# Tuning a nanobody against sigma-70 region 4

The target is region 4 of sigma-70, a domain known for recognizing bacterial promoter DNA. The site is mostly helical, with acidic side chains beside a patch of aromatic and methionine residues.

Target sequence: MTIDETRTFLKSYKSMANRVEYINNKMINVKSIRYDDAQRCSYGEPKTQNDYIIMKDEYLSQMQEIKDSIERLSSMTYRNILFYRYIECLSVYDIAEIMDYSPATVRTYILDAVKELSVIM

Starting nanobody: EVQLVESGGGLVQPGGSLRLSCAASGFTFSSKYRIHWVRRAPGKGEELVARISLSTGYTYYADSVKGRFTISADISKNTAYLQMNSLRVEDTAVYYCARSKLYVIIPYGLGGLDHWGQGTLVTVSS

Predicted starting complex, target first:
């Protein structure tokens, strides 16, 4: 994959995590859980609690694929920095503080880690 | 032109097996793609059956087919497969092969599938 395609793949984790949070809130806020046997939802807009469970499972599976892809990197530093950046969604400044690097070094290591991931993917 | 061509459909008795093939042309199976099997039963909407990521080998199956169906790909042959075992009457559908890019989120509703085949009919009947 290209570097840009790899970056888009990594960024999609946050988008799916937000959707999972939305689904969890929808399931919690329902006063009564109904299974509508007469109106089975196809792949489209979810209508029942079972549809939300299926949708969440699809996102969680894709999110796990992203995490496992990061774990394929041989460098512990590269695995950790991508995990902070794309899984925990920390800023470059937060990562710099945690890892005791300069922000410039963090930016360089993120780029180098994404480059290595793009090659092995 | 990107094309996906399904084959291997037919009539089979309950408990039987079929193997579907999806031959790709106009692009090469590569690490940036996922291959999907989607089915449409008579009078019903589209259901994701199985998915494989060509980079990672990651697979996903609908609960309705887990343990019975197996998705695979042969990158050198530019072909994906769906092995369907222990077939049931409710598996009767037109089966489509479809492609997505790995970096595109697959939402509920299959919106990330950018190319579809014409489909192959599977009929499970006594």
């Amino acid at each position: 994959m290209t570097i840009d395609e790899t970056r888009t793949f990594l960024k999609s984790y946050k988008s799916m995590a937000n959707r999972v949070e939305y689904i969890n809130n929808k399931m919690i806020n329902v006063k009564s859980i109904r299974y509508d046997d007469a109106q089975r939802c196809s792949y489209g807009e979810p209508k029942t609690q079972n549809d939300y469970i299926i949708m969440k499972d699809e996102y969680l599976s894709q999110m796990q694929e992203i995490k496992d892809s990061i774990e394929r990197l041989s460098s512990m530093t590269y695995r950790n920095i991508l995990f902070y950046r794309y899984i925990e969604c920390l800023s470059v400044y937060d990562i710099a503080e945690i890892m005791d690097y300069s922000p410039a070094t963090v930016r360089t290591y993120i780029l180098d880690a994404v480059k290595e991931l793009s090659v092995i993917m | 032109e990107v094309q996906l061509v399904e084959s291997g459909g037919g009539l089979v008795q309950p408990g039987g097996s079929l193997r579907l093939s999806c031959a790709a042309s106009g692009f090469t199976f590569s690490s940036k793609y996922r291959i999907h099997w989607v089915r449409r039963a008579p009078g019903k909407g589209e259901e994701l059956v199985a998915r494989i990521s060509l980079s990672t080998g990651y697979t996903y199956y609908a609960d309705s087919v887990k343990g019975r169906f197996t998705i695979s790909a042969d990158i050198s042959k530019n072909t994906a497969y769906l092995q369907m075992n222990s077939l049931r009457v409710e598996d009767t559908a037109v089966y489509y092969c479809a492609r997505s890019k790995l970096y595109v989120i697959i939402p509920y509703g299959l919106g990330g599938l950018d190319h579809w085949g014409q489909g192959t009919l599977v009929t499970v009947s006594s």

All structures and binding outcomes here come from computation rather than measurement. Numbering is sequential along each chain, with no antibody scheme. Each variant alters the template, meaning the best nanobody so far.

## 1. Y108N/L110V

Problem: In CDR3, Tyr108 lies against target Gly44, Glu45, Pro46, Ile54 and Met55 and hydrogen-bonds to Asp51, while Leu110 makes no lasting contact. What does Y108N/L110V do?

Solution: Predicted affinity rises, and this becomes the template. Asn108 only grazes target Met55 and Glu58, and Val110 stays unengaged. However, binder Ile105 now reaches target Arg19, and the Gly109 backbone hydrogen-bonds to target Glu58. The loop may settle better, though neither substitution can be credited alone.

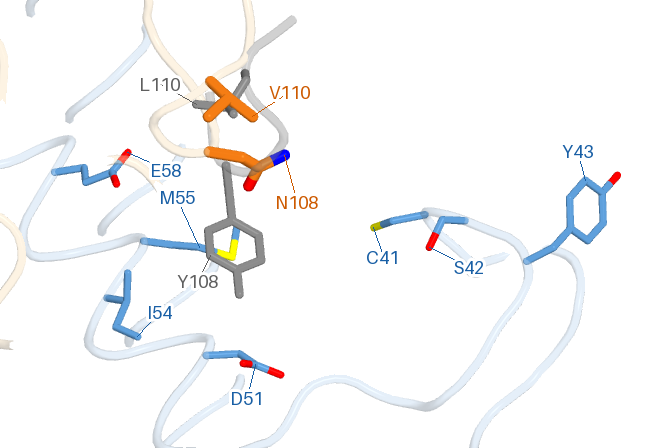
Y108N/L110V near target Asp51, Met55 and Glu58, with old side chains gray, new ones orange and target residues blue. Dashes in these pictures mark polar contacts in a single prediction; only those that persist from model to model count as bonds in the text.

## 2. S55E/L102Q

Problem: Ser55 in CDR2 brushes target Arg72 and Met121, and Leu102 in CDR3 rests on target Met1 and Phe9. How does S55E/L102Q fare?

Solution: Predicted affinity falls sharply, and no reliable binding pose emerges. A polar glutamine may suit the hydrophobic patch poorly, but Glu55 could also be responsible.

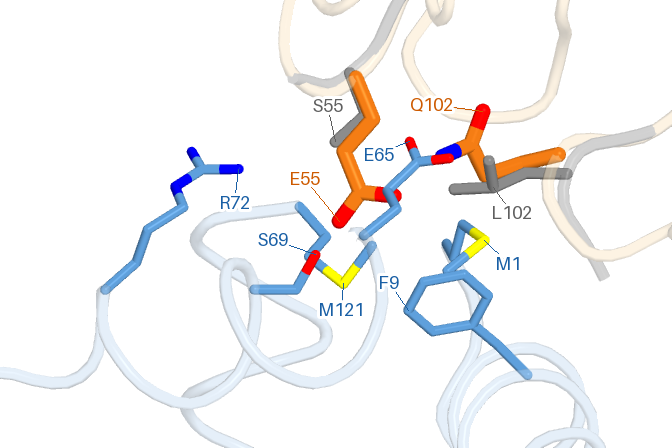
S55E/L102Q overlaid on the template's pose, near target Met1, Phe9, Arg72 and Met121.

## 3. Y58R/I106R

Problem: Tyr58 in CDR2 leans on target Gln64 and Glu65. Ile106 in CDR3 holds target Gln62 through packing and a backbone hydrogen bond. What follows from Y58R/I106R?

Solution: The pair is predicted to destabilize the complex greatly, leaving its geometry uncertain. Arginines complement the site's charge, but may fail to replace the original packing.

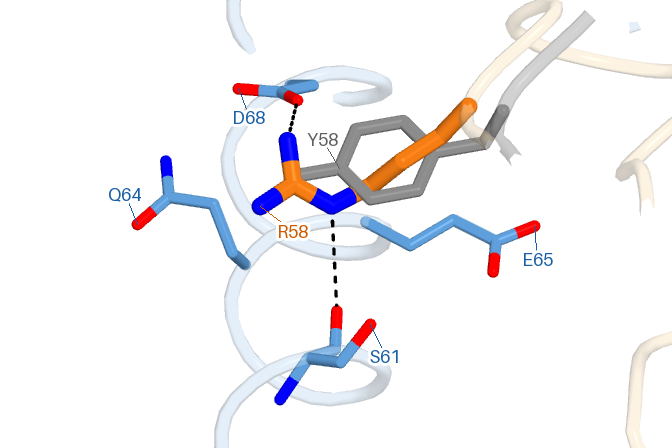
Y58R beside target Gln64, Glu65 and Asp68.

## 4. K32W/S53Y

Problem: Lys32 in CDR1 touches target Met1 and forms a salt bridge with Glu5. Ser53 in CDR2 hydrogen-bonds to target Glu65. What happens with K32W/S53Y?

Solution: Modelled affinity drops steeply, with no trustworthy pose. The bulky rings may crowd the interface while displacing two polar interactions.

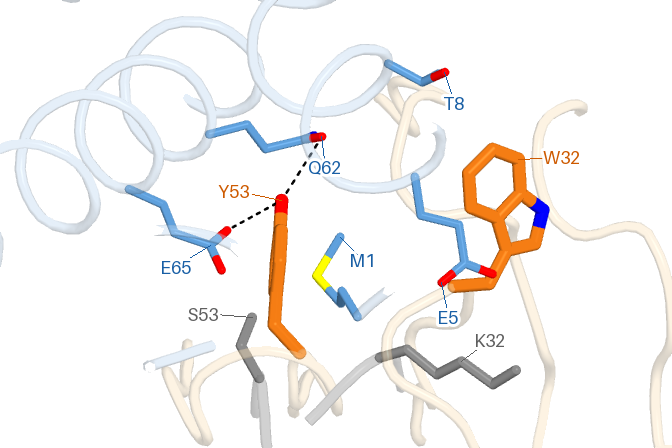
K32W/S53Y near target Met1, Glu5 and Glu65.

## 5. Y58T

Problem: Binder Tyr58 covers target Gln64 and Glu65. What does the smaller side chain of Y58T do?

Solution: Predicted affinity falls. Thr58 just reaches target Asp68, and binder Thr56 loses its hydrogen bond to target Glu65. Binder Ser31 and Ser55 gain contacts with target Met121 and Arg72, respectively, but these apparently cannot replace the ring.

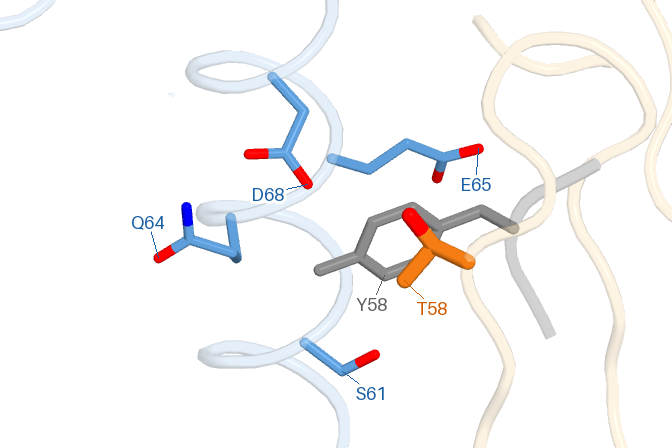
Y58T beside target Gln64, Glu65 and Asp68.

## 6. R51K

Problem: Arg51 in CDR2 lightly touches target Glu58, Ser61 and Gln62. How does R51K, which keeps the charge, compare?

Solution: It is predicted to destabilize the complex. Lys51 forms a salt bridge with target Glu58, but among other shifts, binder Lys32 leaves target Met1, Tyr103 loses its hydrogen bond to target Glu5, and Ile106 stops packing against target Gln62. These scattered losses may outweigh the new ion pair.

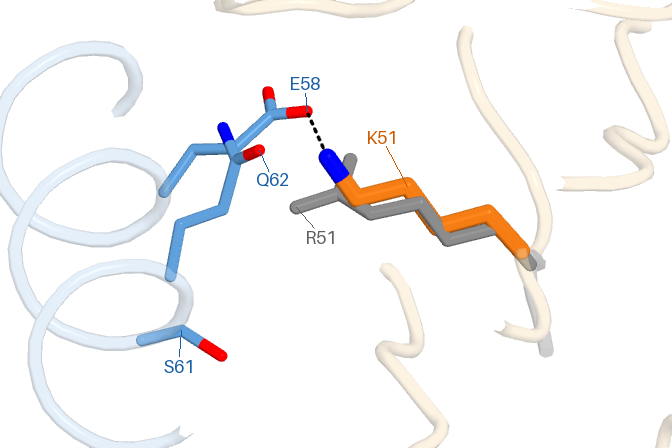
R51K near target Glu58, Ser61 and Gln62.

## 7. L102V/N108T

Problem: Binder Leu102 sits on target Met1 and Phe9, while Asn108 skims target Met55 and Glu58. What comes of L102V/N108T?

Solution: Computed affinity declines. Val102 keeps both partners and Thr108 brushes target Glu58, yet binder Thr56 loses its bond to target Glu65. The contacts at the substituted positions offer no clear explanation.

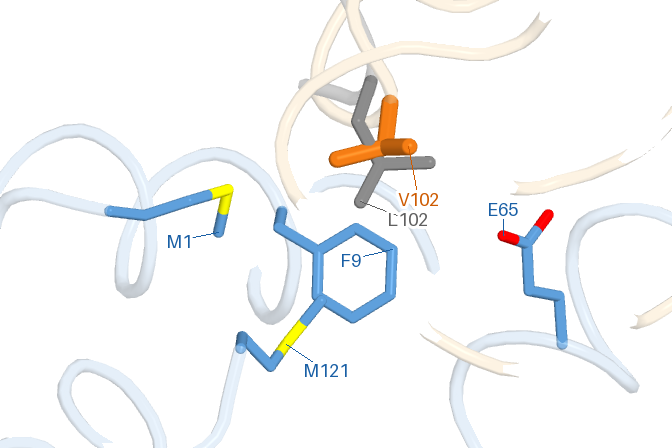
L102V beside target Met1 and Phe9.

## 8. Y103H/I105T

Problem: In CDR3, Tyr103 lies across target Glu5, Thr8 and Phe9, hydrogen-bonding to Glu5. Ile105 nestles among target Ser12, Met16, Arg19 and Tyr59. What does Y103H/I105T change?

Solution: The modelled complex is less stable. His103 keeps the packing without the hydrogen bond, Thr105 retains only target Met16 and Tyr59, and binder Gly109 releases target Glu58. Smaller, more polar side chains probably cover this surface less well.

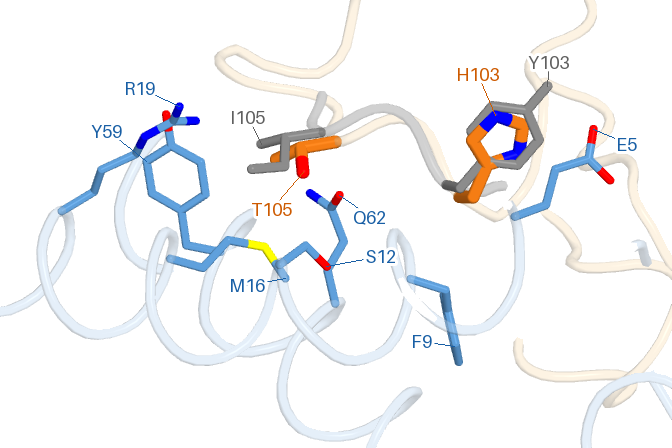
Y103H/I105T near target Glu5, Phe9, Met16 and Tyr59.

## 9. R34K/S53H

Problem: Arg34 in CDR1 grazes target Gln62 and Glu65, and binder Ser53 hydrogen-bonds to that same glutamate. How does R34K/S53H perform?

Solution: Predicted affinity plunges, and the nanobody cannot be placed confidently. Either substitution could disturb the polar arrangement around target Glu65.

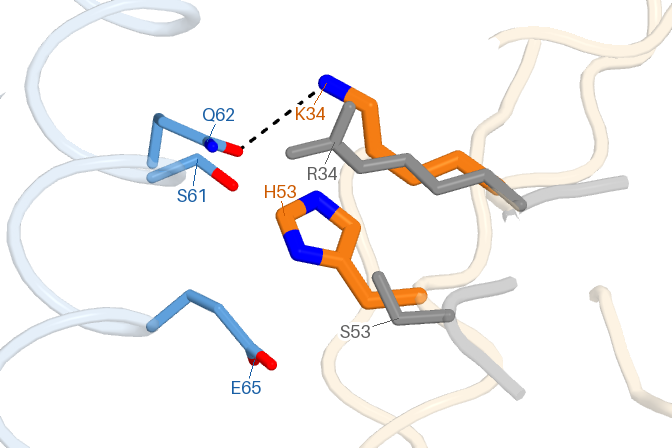
R34K/S53H near target Ser61, Gln62 and Glu65.

## 10. S55A

Problem: Binder Ser55 makes only glancing contact with target Arg72 and Met121. What happens when S55A removes its hydroxyl?

Solution: Predicted affinity falls. The Ala55 backbone hydrogen-bonds to target Arg72, while binder Lys32 loses target Met1. This exchange leaves the cause unclear.

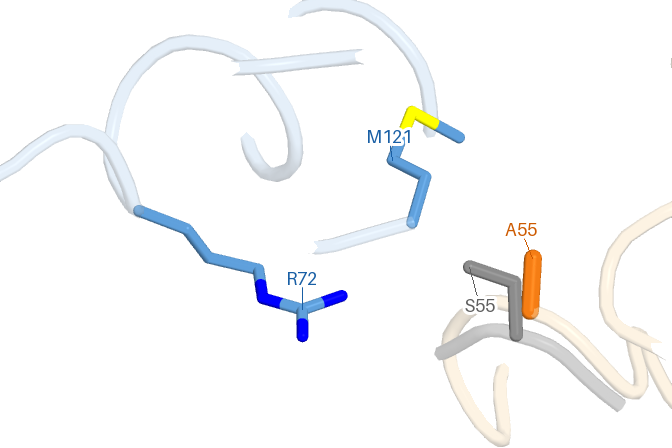
S55A beside target Arg72 and Met121.

## 11. R51S/Y103K

Problem: Binder Arg51 sits loosely by target Glu58, Ser61 and Gln62, and Tyr103 engages target Glu5, Thr8 and Phe9. Where does R51S/Y103K lead?

Solution: Strong destabilization is predicted, with no dependable pose. Lysine could in principle pair with target Glu5, but it lacks a ring's flat packing surface. Losing Arg51 may contribute too.

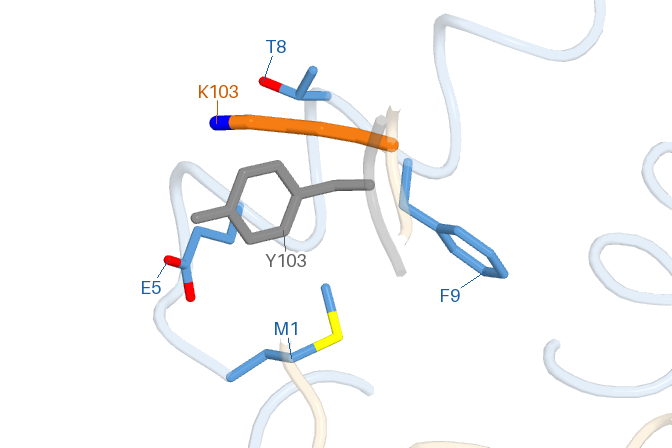
Y103K near target Glu5, Thr8 and Phe9.

## 12. R34Q

Problem: Binder Arg34 has only light contact with target Gln62 and Glu65. What does the neutral R34Q do alone?

Solution: Predicted affinity falls sharply, and no convincing pose remains. Arg34 seems to matter more than its contacts suggest, perhaps through attraction to target Glu65.

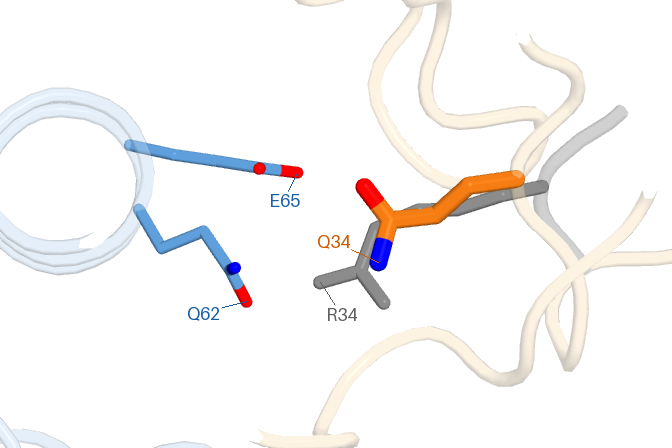
R34Q beside target Gln62 and Glu65.

## 13. Y58S/N108Y

Problem: Binder Tyr58 rests on target Gln64 and Glu65, and Asn108 brushes target Met55 and Glu58. How does Y58S/N108Y, removing one tyrosine and restoring another, compare?

Solution: The pair is predicted to destabilize the complex. Ser58 scarcely reaches target Glu65 and Asp68. Tyr108 regains target Asp51 and Met55, and binder Arg51 bonds to target Ser61, but Gly109 loses target Glu58. Reduced CDR2 packing or a shifted CDR3 could be the cause.

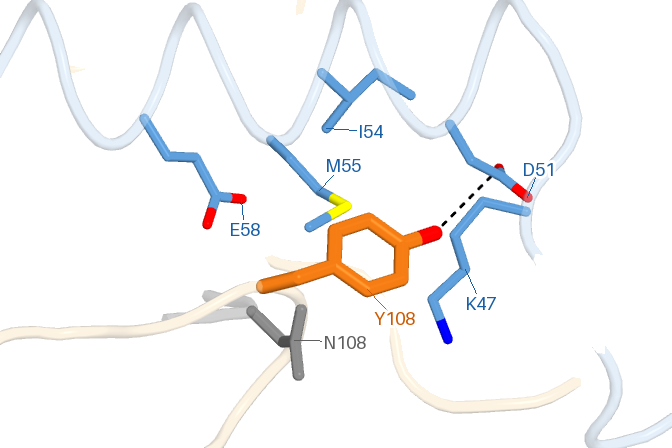
N108Y near target Asp51, Met55 and Glu58.

## 14. Y103F

Problem: Binder Tyr103 both packs against target Glu5, Thr8 and Phe9 and hydrogen-bonds to Glu5. What happens when Y103F deletes the hydroxyl?

Solution: Modelled affinity decreases. Phe103 keeps the packing but not the bond. Binder Arg51 gains a bond to target Ser61, while Ile106 loses packing on target Gln62 and Gly109 releases target Glu58. The cost may therefore involve the seating of the whole loop.

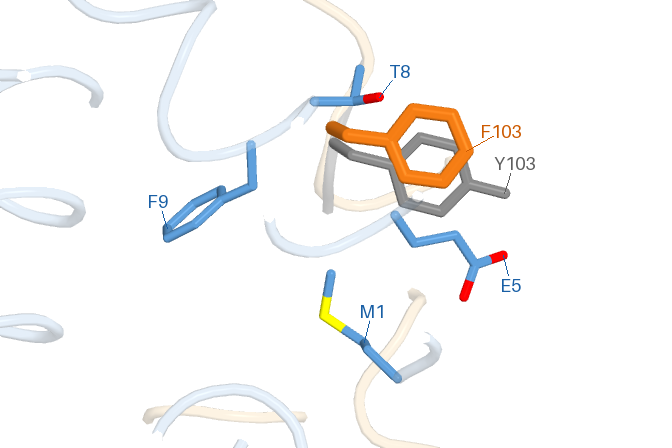
Y103F beside target Glu5, Thr8 and Phe9.

## 15. Y58K

Problem: Binder Tyr58 contacts target Gln64 and Glu65, close to Asp68. What does a positive charge do in Y58K?

Solution: Predicted affinity falls. Lys58 forms a salt bridge with target Asp68, and binder Ser31 and Ser55 gain contacts, but Thr56 again loses its bond to target Glu65. Charge pairing appears to be worth less here than aromatic packing.

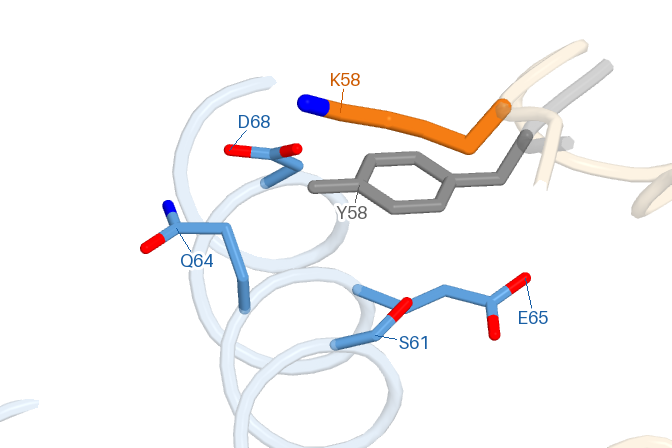
Y58K near target Gln64, Glu65 and Asp68.

## 16. P107Y

Problem: Pro107 in CDR3 only skims target Arg19, Met55, Glu58 and Tyr59. What does the larger ring of P107Y do?

Solution: It is predicted to stabilize the complex, and the variant becomes the template. Tyr107 packs against target Tyr59, and the binder's Asn108 backbone hydrogen-bonds to target Glu58. A close approach of like charges, binder Asp63 and target Asp57, disappears, as does the bond from Tyr103 to target Glu5. Aromatic contact and a backbone freed from proline plausibly explain the gain.

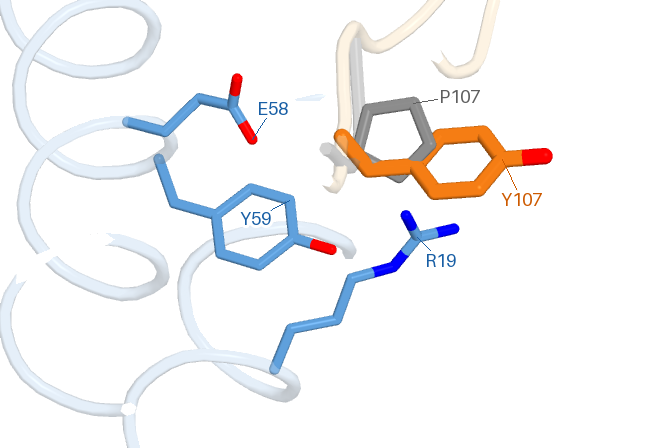
P107Y beside target Arg19, Glu58 and Tyr59.

## 17. Y58E

Problem: In this template, Tyr58 lies against target Glu65. What does a negative charge do in Y58E?

Solution: Computed affinity drops. Binder Glu58 presses against target Asp68, and repulsion plus the missing ring probably outweighs the contacts that binder Ser31 and Ser55 gain with target Met121 and Arg72.

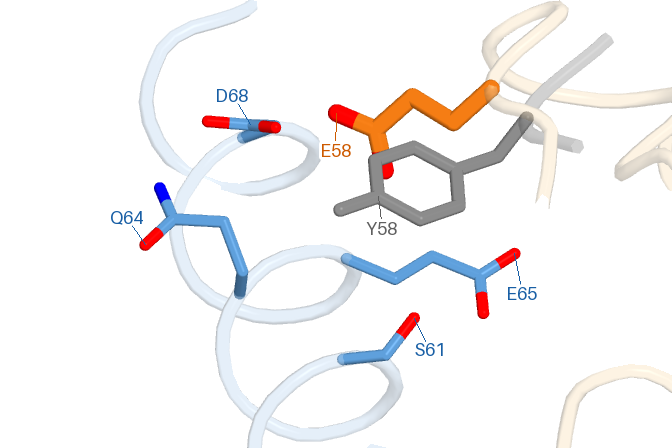
Y58E near target Gln64, Glu65 and Asp68.

## What this target wants

The best design is variant 16, carrying P107Y/Y108N/L110V. Its predicted affinity is far above the starting nanobody's, and its modelled interface is moderately confident.

Final sequence: EVQLVESGGGLVQPGGSLRLSCAASGFTFSSKYRIHWVRRAPGKGEELVARISLSTGYTYYADSVKGRFTISADISKNTAYLQMNSLRVEDTAVYYCARSKLYVIIYNGVGGLDHWGQGTLVTVSS

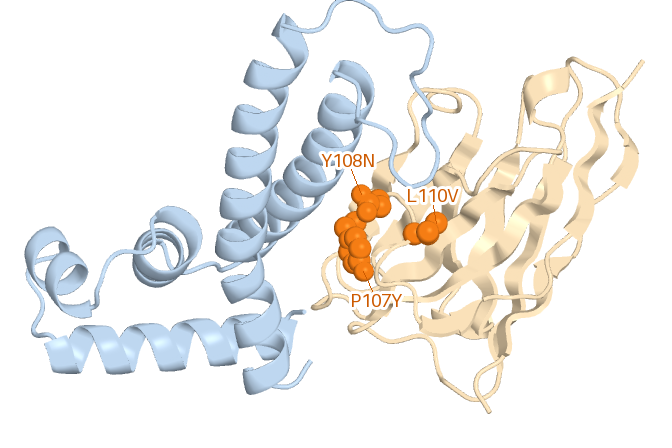
The final complex, with the target pale blue, the binder pale orange and the P107Y/Y108N/L110V side chains as orange spheres.

The predictions favor a hydrophobic, aromatic CDR3 face: Leu102 and Tyr103 around target Phe9, Ile105 on target Met16 and Tyr59, Ile106 on target Gln62, and Tyr107 on target Tyr59. The binder backbone at 108 and 109 supplies hydrogen bonds to target Glu58.

They also favor surrounding target Glu65 with the binder's positive Arg34, the small hydroxyl side chains of Ser53 and Thr56, and the ring of Tyr58. At the edge, binder Lys32 pairs with target Glu5.

The models argue against neutralizing Arg34, making position 58 small or charged, and even the conservative R51K, S55A and Y103F. Bulk at 53 and polar residues at 102, 105 or 106 also look unfavorable, though that evidence comes only from paired substitutions. On this acidic surface, an added salt bridge is not predicted to be enough when existing packing and hydrogen bonds are lost.